Editing a minibinder against an HTH LytTR-type domain-containing protein

The target was an HTH LytTR-type domain-containing protein.

Target sequence: MRKENNILIPTTKGVQLEKIKNILCVCAEGSYSELILTSGAKHMISKNLSNLTSLLPDQTFFRIHSSVIINISHIVEIIENEVVMTNDFHFPIAQRRKKEFLEFLKRNSLAL

Starting minibinder: MKKKYYKYILYIFYLDKDDDKSRKIRVEVIAKEEDFKKVKKKIKKEFEEKYDVDVAFGYQRFKVEIEE

Predicted complex (target, then binder):
Amino acid sequence: MRKENNILIPTTKGVQLEKIKNILCVCAEGSYSELILTSGAKHMISKNLSNLTSLLPDQTFFRIHSSVIINISHIVEIIENEVVMTNDFHFPIAQRRKKEFLEFLKRNSLAL
Amino acid sequence: MKKKYYKYILYIFYLDKDDDKSRKIRVEVIAKEEDFKKVKKKIKKEFEEKYDVDVAFGYQRFKVEIEE
């Protein structure tokens, strides 16, 4: 099965092509989701976080909170119940998800 | 000596009890780094009391300089 390097993002004027590696995180917004890129650009997506979890690469994206999926490639630091991301974003780790999140990081990262 | 302030773009996440959808409210706050924990606790308490929900915070911060 081929892995895609790009995502097609619908916009009001057409479609924007972005590299999946440039996705910082996705935040829930009612029935929609807000995609945030490392550039700071933001896109509203008419899919919820559950749908996006199934579409995004499962080795690099993790839903750390009911409202937030992050790209672990952009984690700077994990402090207790928060993830610090590039561009000084901070997101909460849901208490229920913390054990699974740490196991996910171990499976998908080189530990020294 | 200049004081270091941050502009915080605060994302308040909560679950709407009426439709079980996660919602996000964006609030901007300018505060010293040392004061942000207090500001966050105050906003959390006020929001939870007003809307009877639990909230969580995401945020991004930017350094700003304030002249005195």

Nothing here was measured experimentally; all structures and binding effects are computational predictions.

1. The first round tried S22H in the binder's second strand, where Ser22 shared a backbone hydrogen bond with Gly30 in a target loop. The result was a large predicted loss. The edited binder could not be placed reliably on the target, so there were no contacts to explain the drop. The starting design remained the running best.

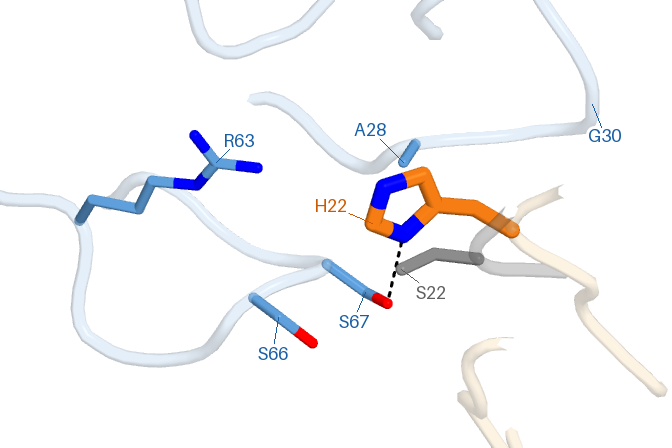
S22H near target Gly30, Ser66 and Ser67, with the old side chain in gray, the new one in orange and target residues in blue. Each close-up shows one of several predicted models, with close polar atoms joined by dashes; only those that persist from model to model count as bonds in the text.

2. Y11M replaced a first-strand tyrosine that hydrogen-bonded to target Lys42. Predicted affinity increased, and the edit was carried forward. Met11 gave up that bond and settled against target Phe89 and Phe91. A flexible, nonpolar side chain probably suited this aromatic patch, gaining more from burial than the tyrosine had from its polar contact.

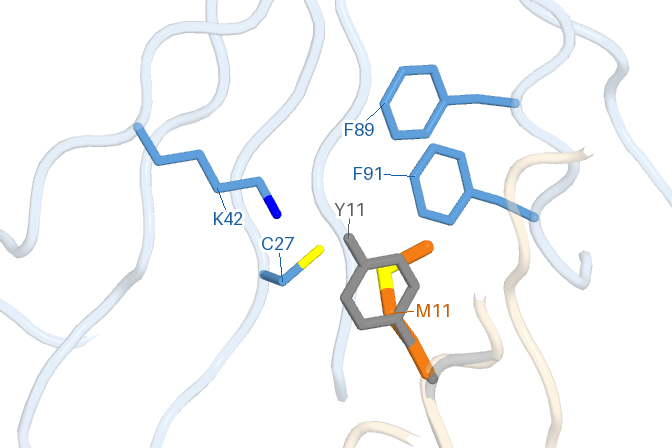
Y11M with target Cys27, Lys42, Phe89 and Phe91.

3. Y59F removed the hydroxyl from Tyr59 in the binder's third strand. In the running best, this tyrosine hydrogen-bonded to target Glu82 and His90, lay against His90 and paired with its backbone. Predicted affinity was essentially unchanged, so Tyr59 stayed. Phe59 preserved the packing and backbone pairing, while binder Phe13 picked up contact with target Phe91. The hydroxyl's bonds apparently added little net benefit.

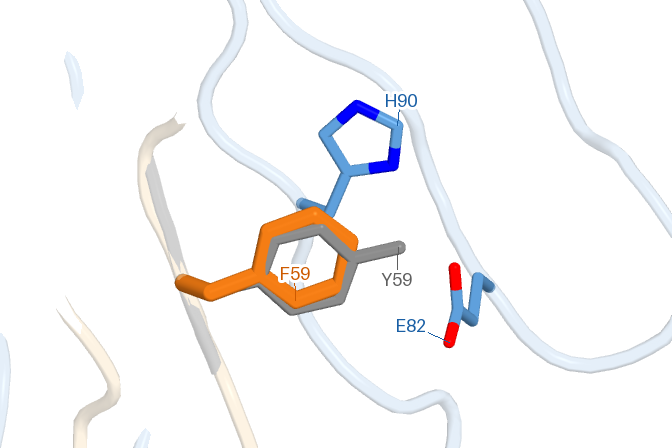
Y59F beside target Glu82 and His90.

4. F13Y added a hydroxyl to Phe13, a first-strand residue nestled against target Cys27, Ser67 and Val68. This design scored far below the running best. Tyr13 still touched Cys27 and Ser67 but no longer Val68. Binder Met11, Lys21 and Lys24 also lost their packing against target Phe91, Gly30 and Cys27, respectively, although binder Asp54 gained a salt bridge to target Arg96. The site may have had no comfortable place for an extra polar group, disturbing the neighbouring contacts.

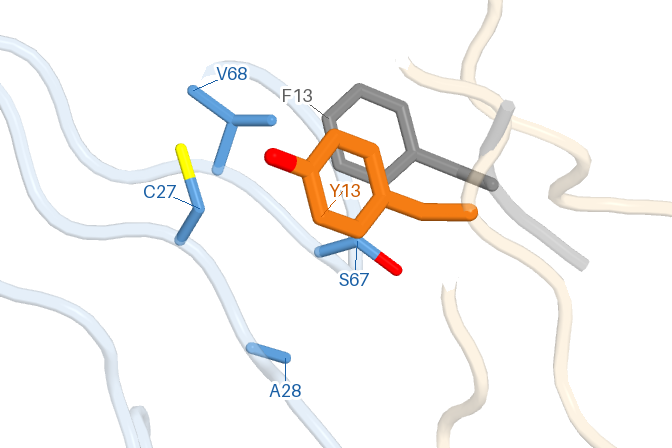
F13Y among target Cys27, Ala28, Ser67 and Val68.

5. Y59R put a long, positively charged side chain in place of the binder tyrosine that contacted target Glu82 and His90. Predicted affinity decreased sharply, and the edit was dropped. Arg59 maintained the His90 contacts and formed a salt bridge to target Asp88, plus a hydrogen bond to its backbone. However, the Glu82 bond disappeared, as did the backbone bond between binder Arg61 and Asp88. The new charge pair probably could not make up for losing the ring and part of the strand pairing.

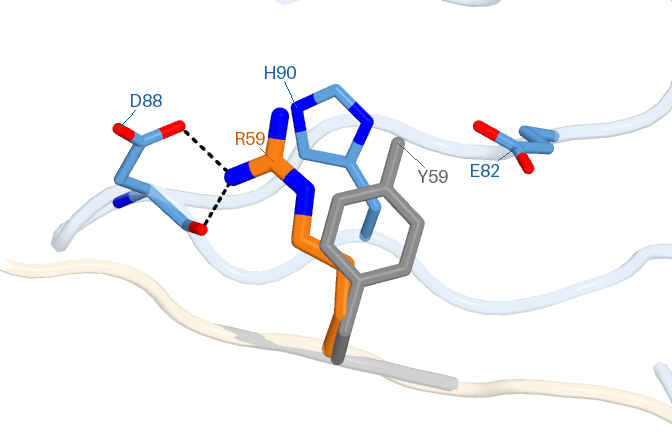
Y59R with target Glu82, Asp88 and His90.

6. Y59M exchanged the same tyrosine, with its bonds to target Glu82 and His90, for a flexible, uncharged residue. A large predicted loss followed, leaving the running best unchanged. Met59 retained the backbone bond and packing with His90, just as phenylalanine had, so the contacts alone did not explain the difference. A reasonable inference is that a flat aromatic ring fitted the histidine, or supported the binder's strand, better than methionine did.

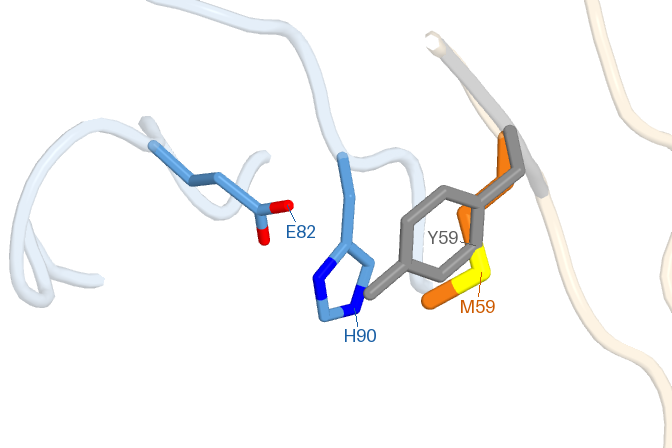
Y59M next to target Glu82 and His90.

7. R61A trimmed a third-strand arginine that held target Asp88 through a salt bridge, packing and a backbone hydrogen bond. The variant scored far below the running best and was set aside. Ala61 only grazed Asp88, and even the backbone bond was gone. Since alanine has the same backbone groups, this suggested that the long side chain had helped hold this end of the strand in place.

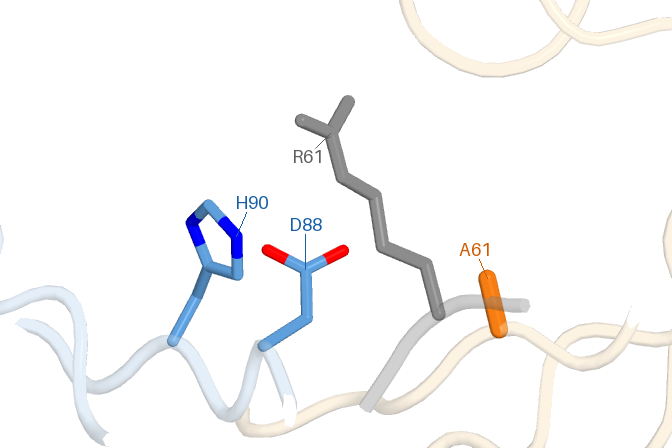
R61A near target Asp88 and His90.

8. F13N substituted a small amide for the binder ring that rested on target Cys27, Ser67 and Val68. Predicted affinity decreased, and Phe13 was retained. Asn13 touched Ser67 and hydrogen-bonded to the backbone of target Ala28, but left Cys27 and Val68. Packing of binder Lys21 on target Gly30 and binder Lys24 on Cys27 also vanished. The polar bond was probably a poor trade for covering a largely nonpolar surface.

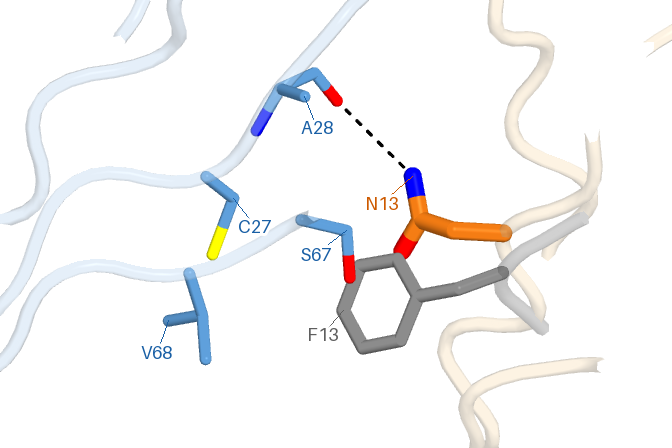
F13N with target Cys27, Ala28, Ser67 and Val68.

9. Q60I changed Gln60 in the binder's third strand, which hydrogen-bonded to the backbone of target Asn87 and leaned on target Phe89. The predicted loss was large, and the edit was discarded. No dependable binding arrangement emerged, leaving the cause uncertain. Isoleucine lacks glutamine's amide and branches close to the backbone, and either difference might have mattered.

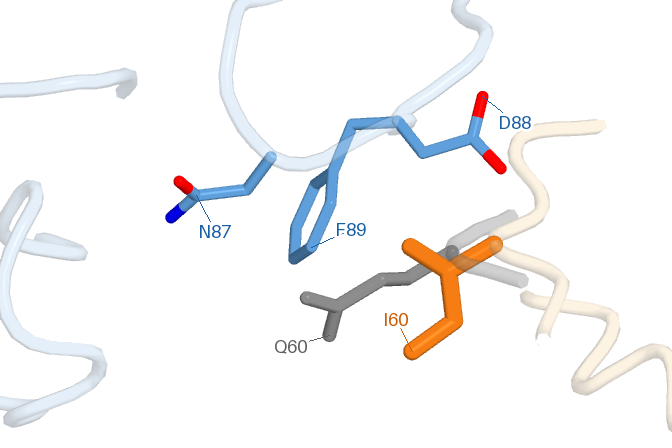
Q60I beside target Asn87, Asp88 and Phe89.

10. The next round tried Q60T, a shorter polar replacement for the same glutamine at target Asn87 and Phe89. It too scored far below the running best. Thr60 reproduced both the Asn87 hydrogen bond and the Phe89 packing, but neighbouring binder Arg61 lost its backbone bond to target Asp88. Threonine and isoleucine both branch at the beta carbon, so glutamine's longer, unbranched stem may have let it reach its partners without straining the strand pairing.

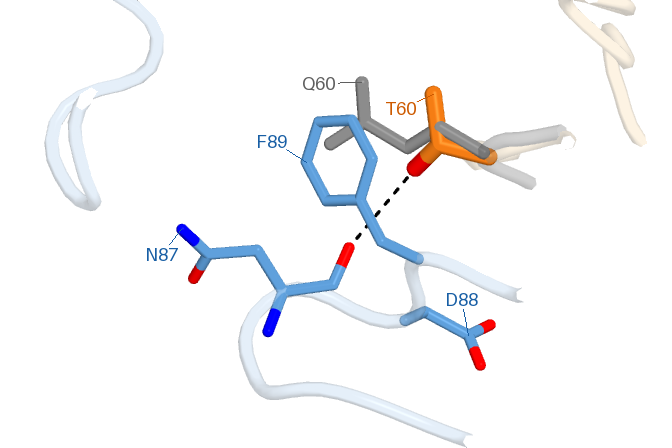
Q60T with target Asn87, Asp88 and Phe89.

11. G58L added a side chain at binder Gly58, a third-strand position in only faint contact with target His90, Phe91 and Pro92. Predicted affinity decreased steeply, so glycine stayed. Leu58 pressed against His90 and the binder shifted. Binder Phe57 now reached Phe91, but binder Met11 lost target Phe89 and Phe91, and binder Phe13 lost target Val68. Glycine's small size had likely allowed the two surfaces to sit close together.

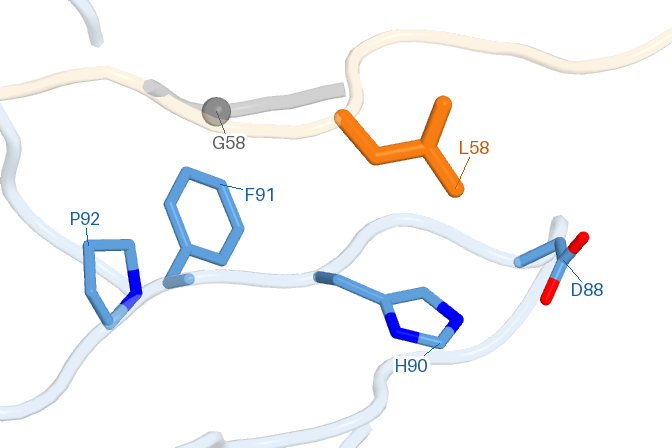
G58L near target Asp88, His90, Phe91 and Pro92.

12. S22H was tried again, now on the running best carrying Y11M. Here binder Ser22 hydrogen-bonded to target Ser67 as well as pairing with the backbone of target Gly30. This time the edit gave a predicted gain and was kept. His22 preserved the Gly30 bond and rested against target Ser66. Binder Phe13 gained contact with target Phe91 and Pro92, and binder Ala56 with Pro92, suggesting a snugger overall fit. Only Y11M distinguished this design from that of round 1, so the histidine's effect appeared to depend on its background, though the contacts did not show why.

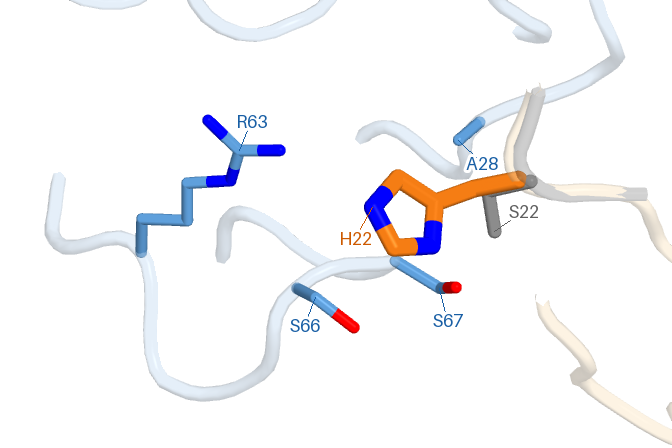
S22H with target Ala28, Arg63, Ser66 and Ser67.

13. F57M altered a third-strand phenylalanine that only brushed target Pro92. The design scored about level with the running best and was not adopted. Met57 was similarly peripheral, while binder Phe13 lost contact with Pro92 and binder His22 with target Ser66. Position 57 seemed to contribute little directly, and those other contacts were apparently not decisive on their own.

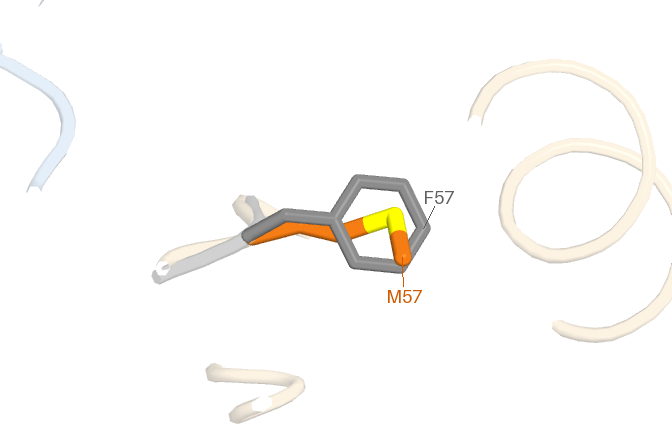
F57M, with no target residue near enough to be drawn.

14. R23Y replaced a second-strand arginine that made only glancing contact with target Ala28 and Gly30. Predicted affinity held roughly steady, and Arg23 remained. Tyr23 lay against target Glu29 and Gly30, but binder Lys24 stopped packing against Glu29. The edit may simply have traded contacts of similar value.

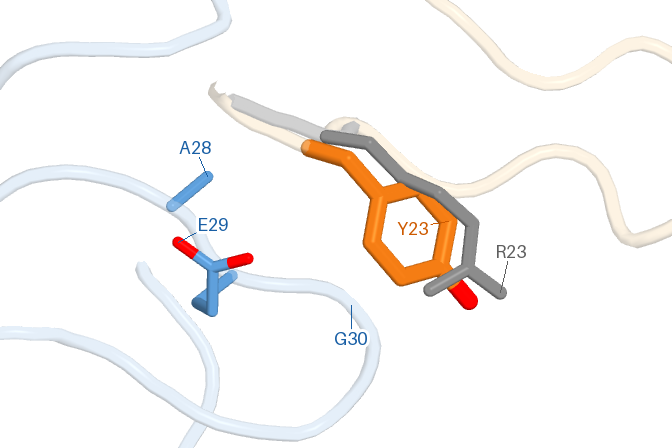
R23Y beside target Ala28, Glu29 and Gly30.

15. A56D introduced a carboxylate in the binder's third strand, where Ala56 sat against target His65 and Pro92. The design scored above the running best and took its place. Asp56 gave up the Pro92 contact but stayed against His65 and formed a hydrogen bond with it. A histidine ring can donate a hydrogen bond to a carboxylate, and this pairing probably accounted for the predicted gain.

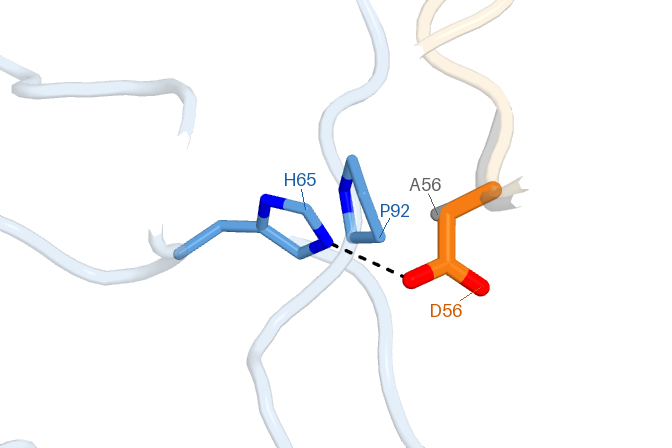
A56D with target His65 and Pro92.

16. R61L swapped the binder arginine that paired with target Asp88, through both backbone and side chain, for a nonpolar residue. The outcome was a predicted loss, and Arg61 was retained. Leu61 held the backbone bond but lost the salt bridge and packing. Elsewhere, binder Arg26 gained a salt bridge to target Glu34, and binder Asp56 touched target Pro92. Alongside R61A, which was tested on an earlier background, this suggested that a larger side chain supported the backbone pairing and that arginine's charge and reach added more.

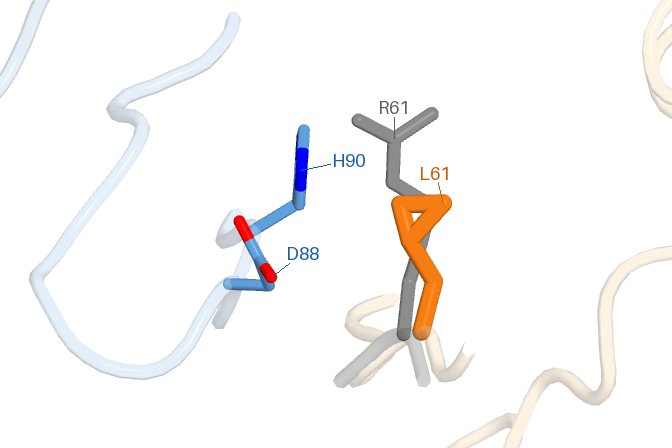
R61L near target Asp88 and His90.

17. F13N was repeated on the updated running best, in which binder Phe13 contacted target Cys27, Ser67, Val68, Phe91 and Pro92. Predicted affinity decreased greatly, and the edit was rejected. Asn13 touched only Ser67. Binder Arg23 and Lys24 lost packing on target Gly30 and Cys27, respectively, and binder Asp56 lost its hydrogen bond to target His65. New contacts from binder His22, Arg26 and Asp56 to target Ala28, Glu34 and Pro92, in that order, did not compensate. The penalty exceeded that in round 8, perhaps because the ring now supported more of the interface.

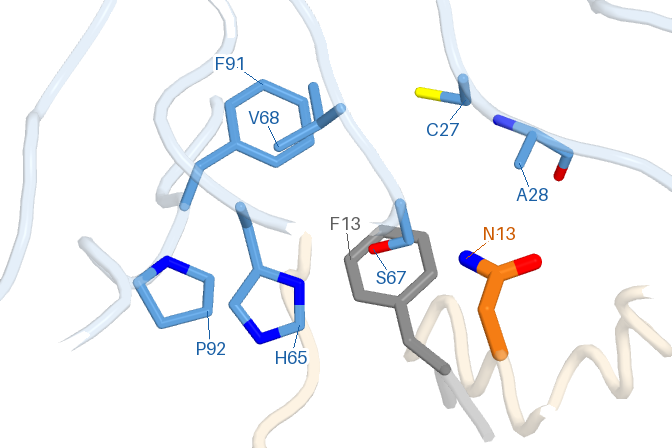
F13N among target Cys27, His65, Ser67, Val68, Phe91 and Pro92.

The best design overall was Y11M+S22H+A56D, which scored far above the start and had a confidently predicted interface.

Final sequence: MKKKYYKYILMIFYLDKDDDKHRKIRVEVIAKEEDFKKVKKKIKKEFEEKYDVDVDFGYQRFKVEIEE

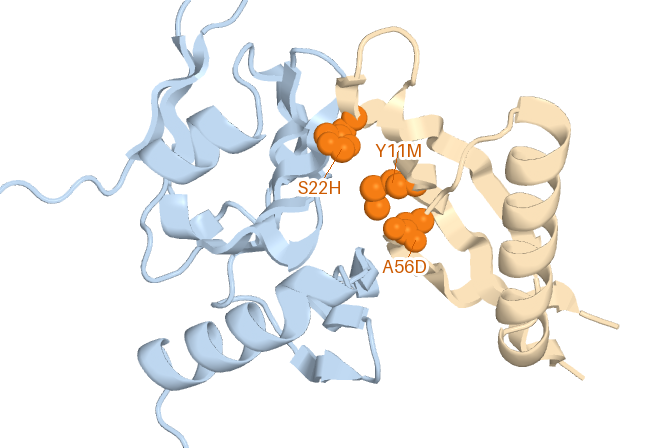
The whole final complex, with the target in pale blue, the binder in pale orange and the side chains changed by Y11M+S22H+A56D as orange spheres.

For this target, the predictions favored nonpolar side chains on the binder's first strand: phenylalanine at 13 to cover the patch around target Cys27, Val68 and Phe91, and methionine at 11 against target Phe89 and Phe91. They also favored a third strand paired with the target backbone at Asp88 and His90. That binder strand did best with glycine at 58, an aromatic ring at 59 (tyrosine or phenylalanine), glutamine at 60 and arginine at 61 facing target Asp88.

Around this core, the predictions preferred aspartate at binder position 56, hydrogen-bonded to target His65, and histidine at 22 near target Gly30 and Ser66, the latter only with Met11 present. Binder positions 23 and 57 tolerated the substitutions tried. Binder Lys24 formed salt bridges to target Glu29 and Glu34, and binder Lys40 to target Glu82, but neither lysine was edited, so their value remained untested.

The changes to avoid in the binder, by these predictions, were polar groups at 13, bulk at 58, nonaromatic residues at 59, beta-branched residues at 60 and shorter, uncharged residues at 61. A new hydrogen bond or salt bridge did not rescue designs that gave up the central packing or the backbone pairing.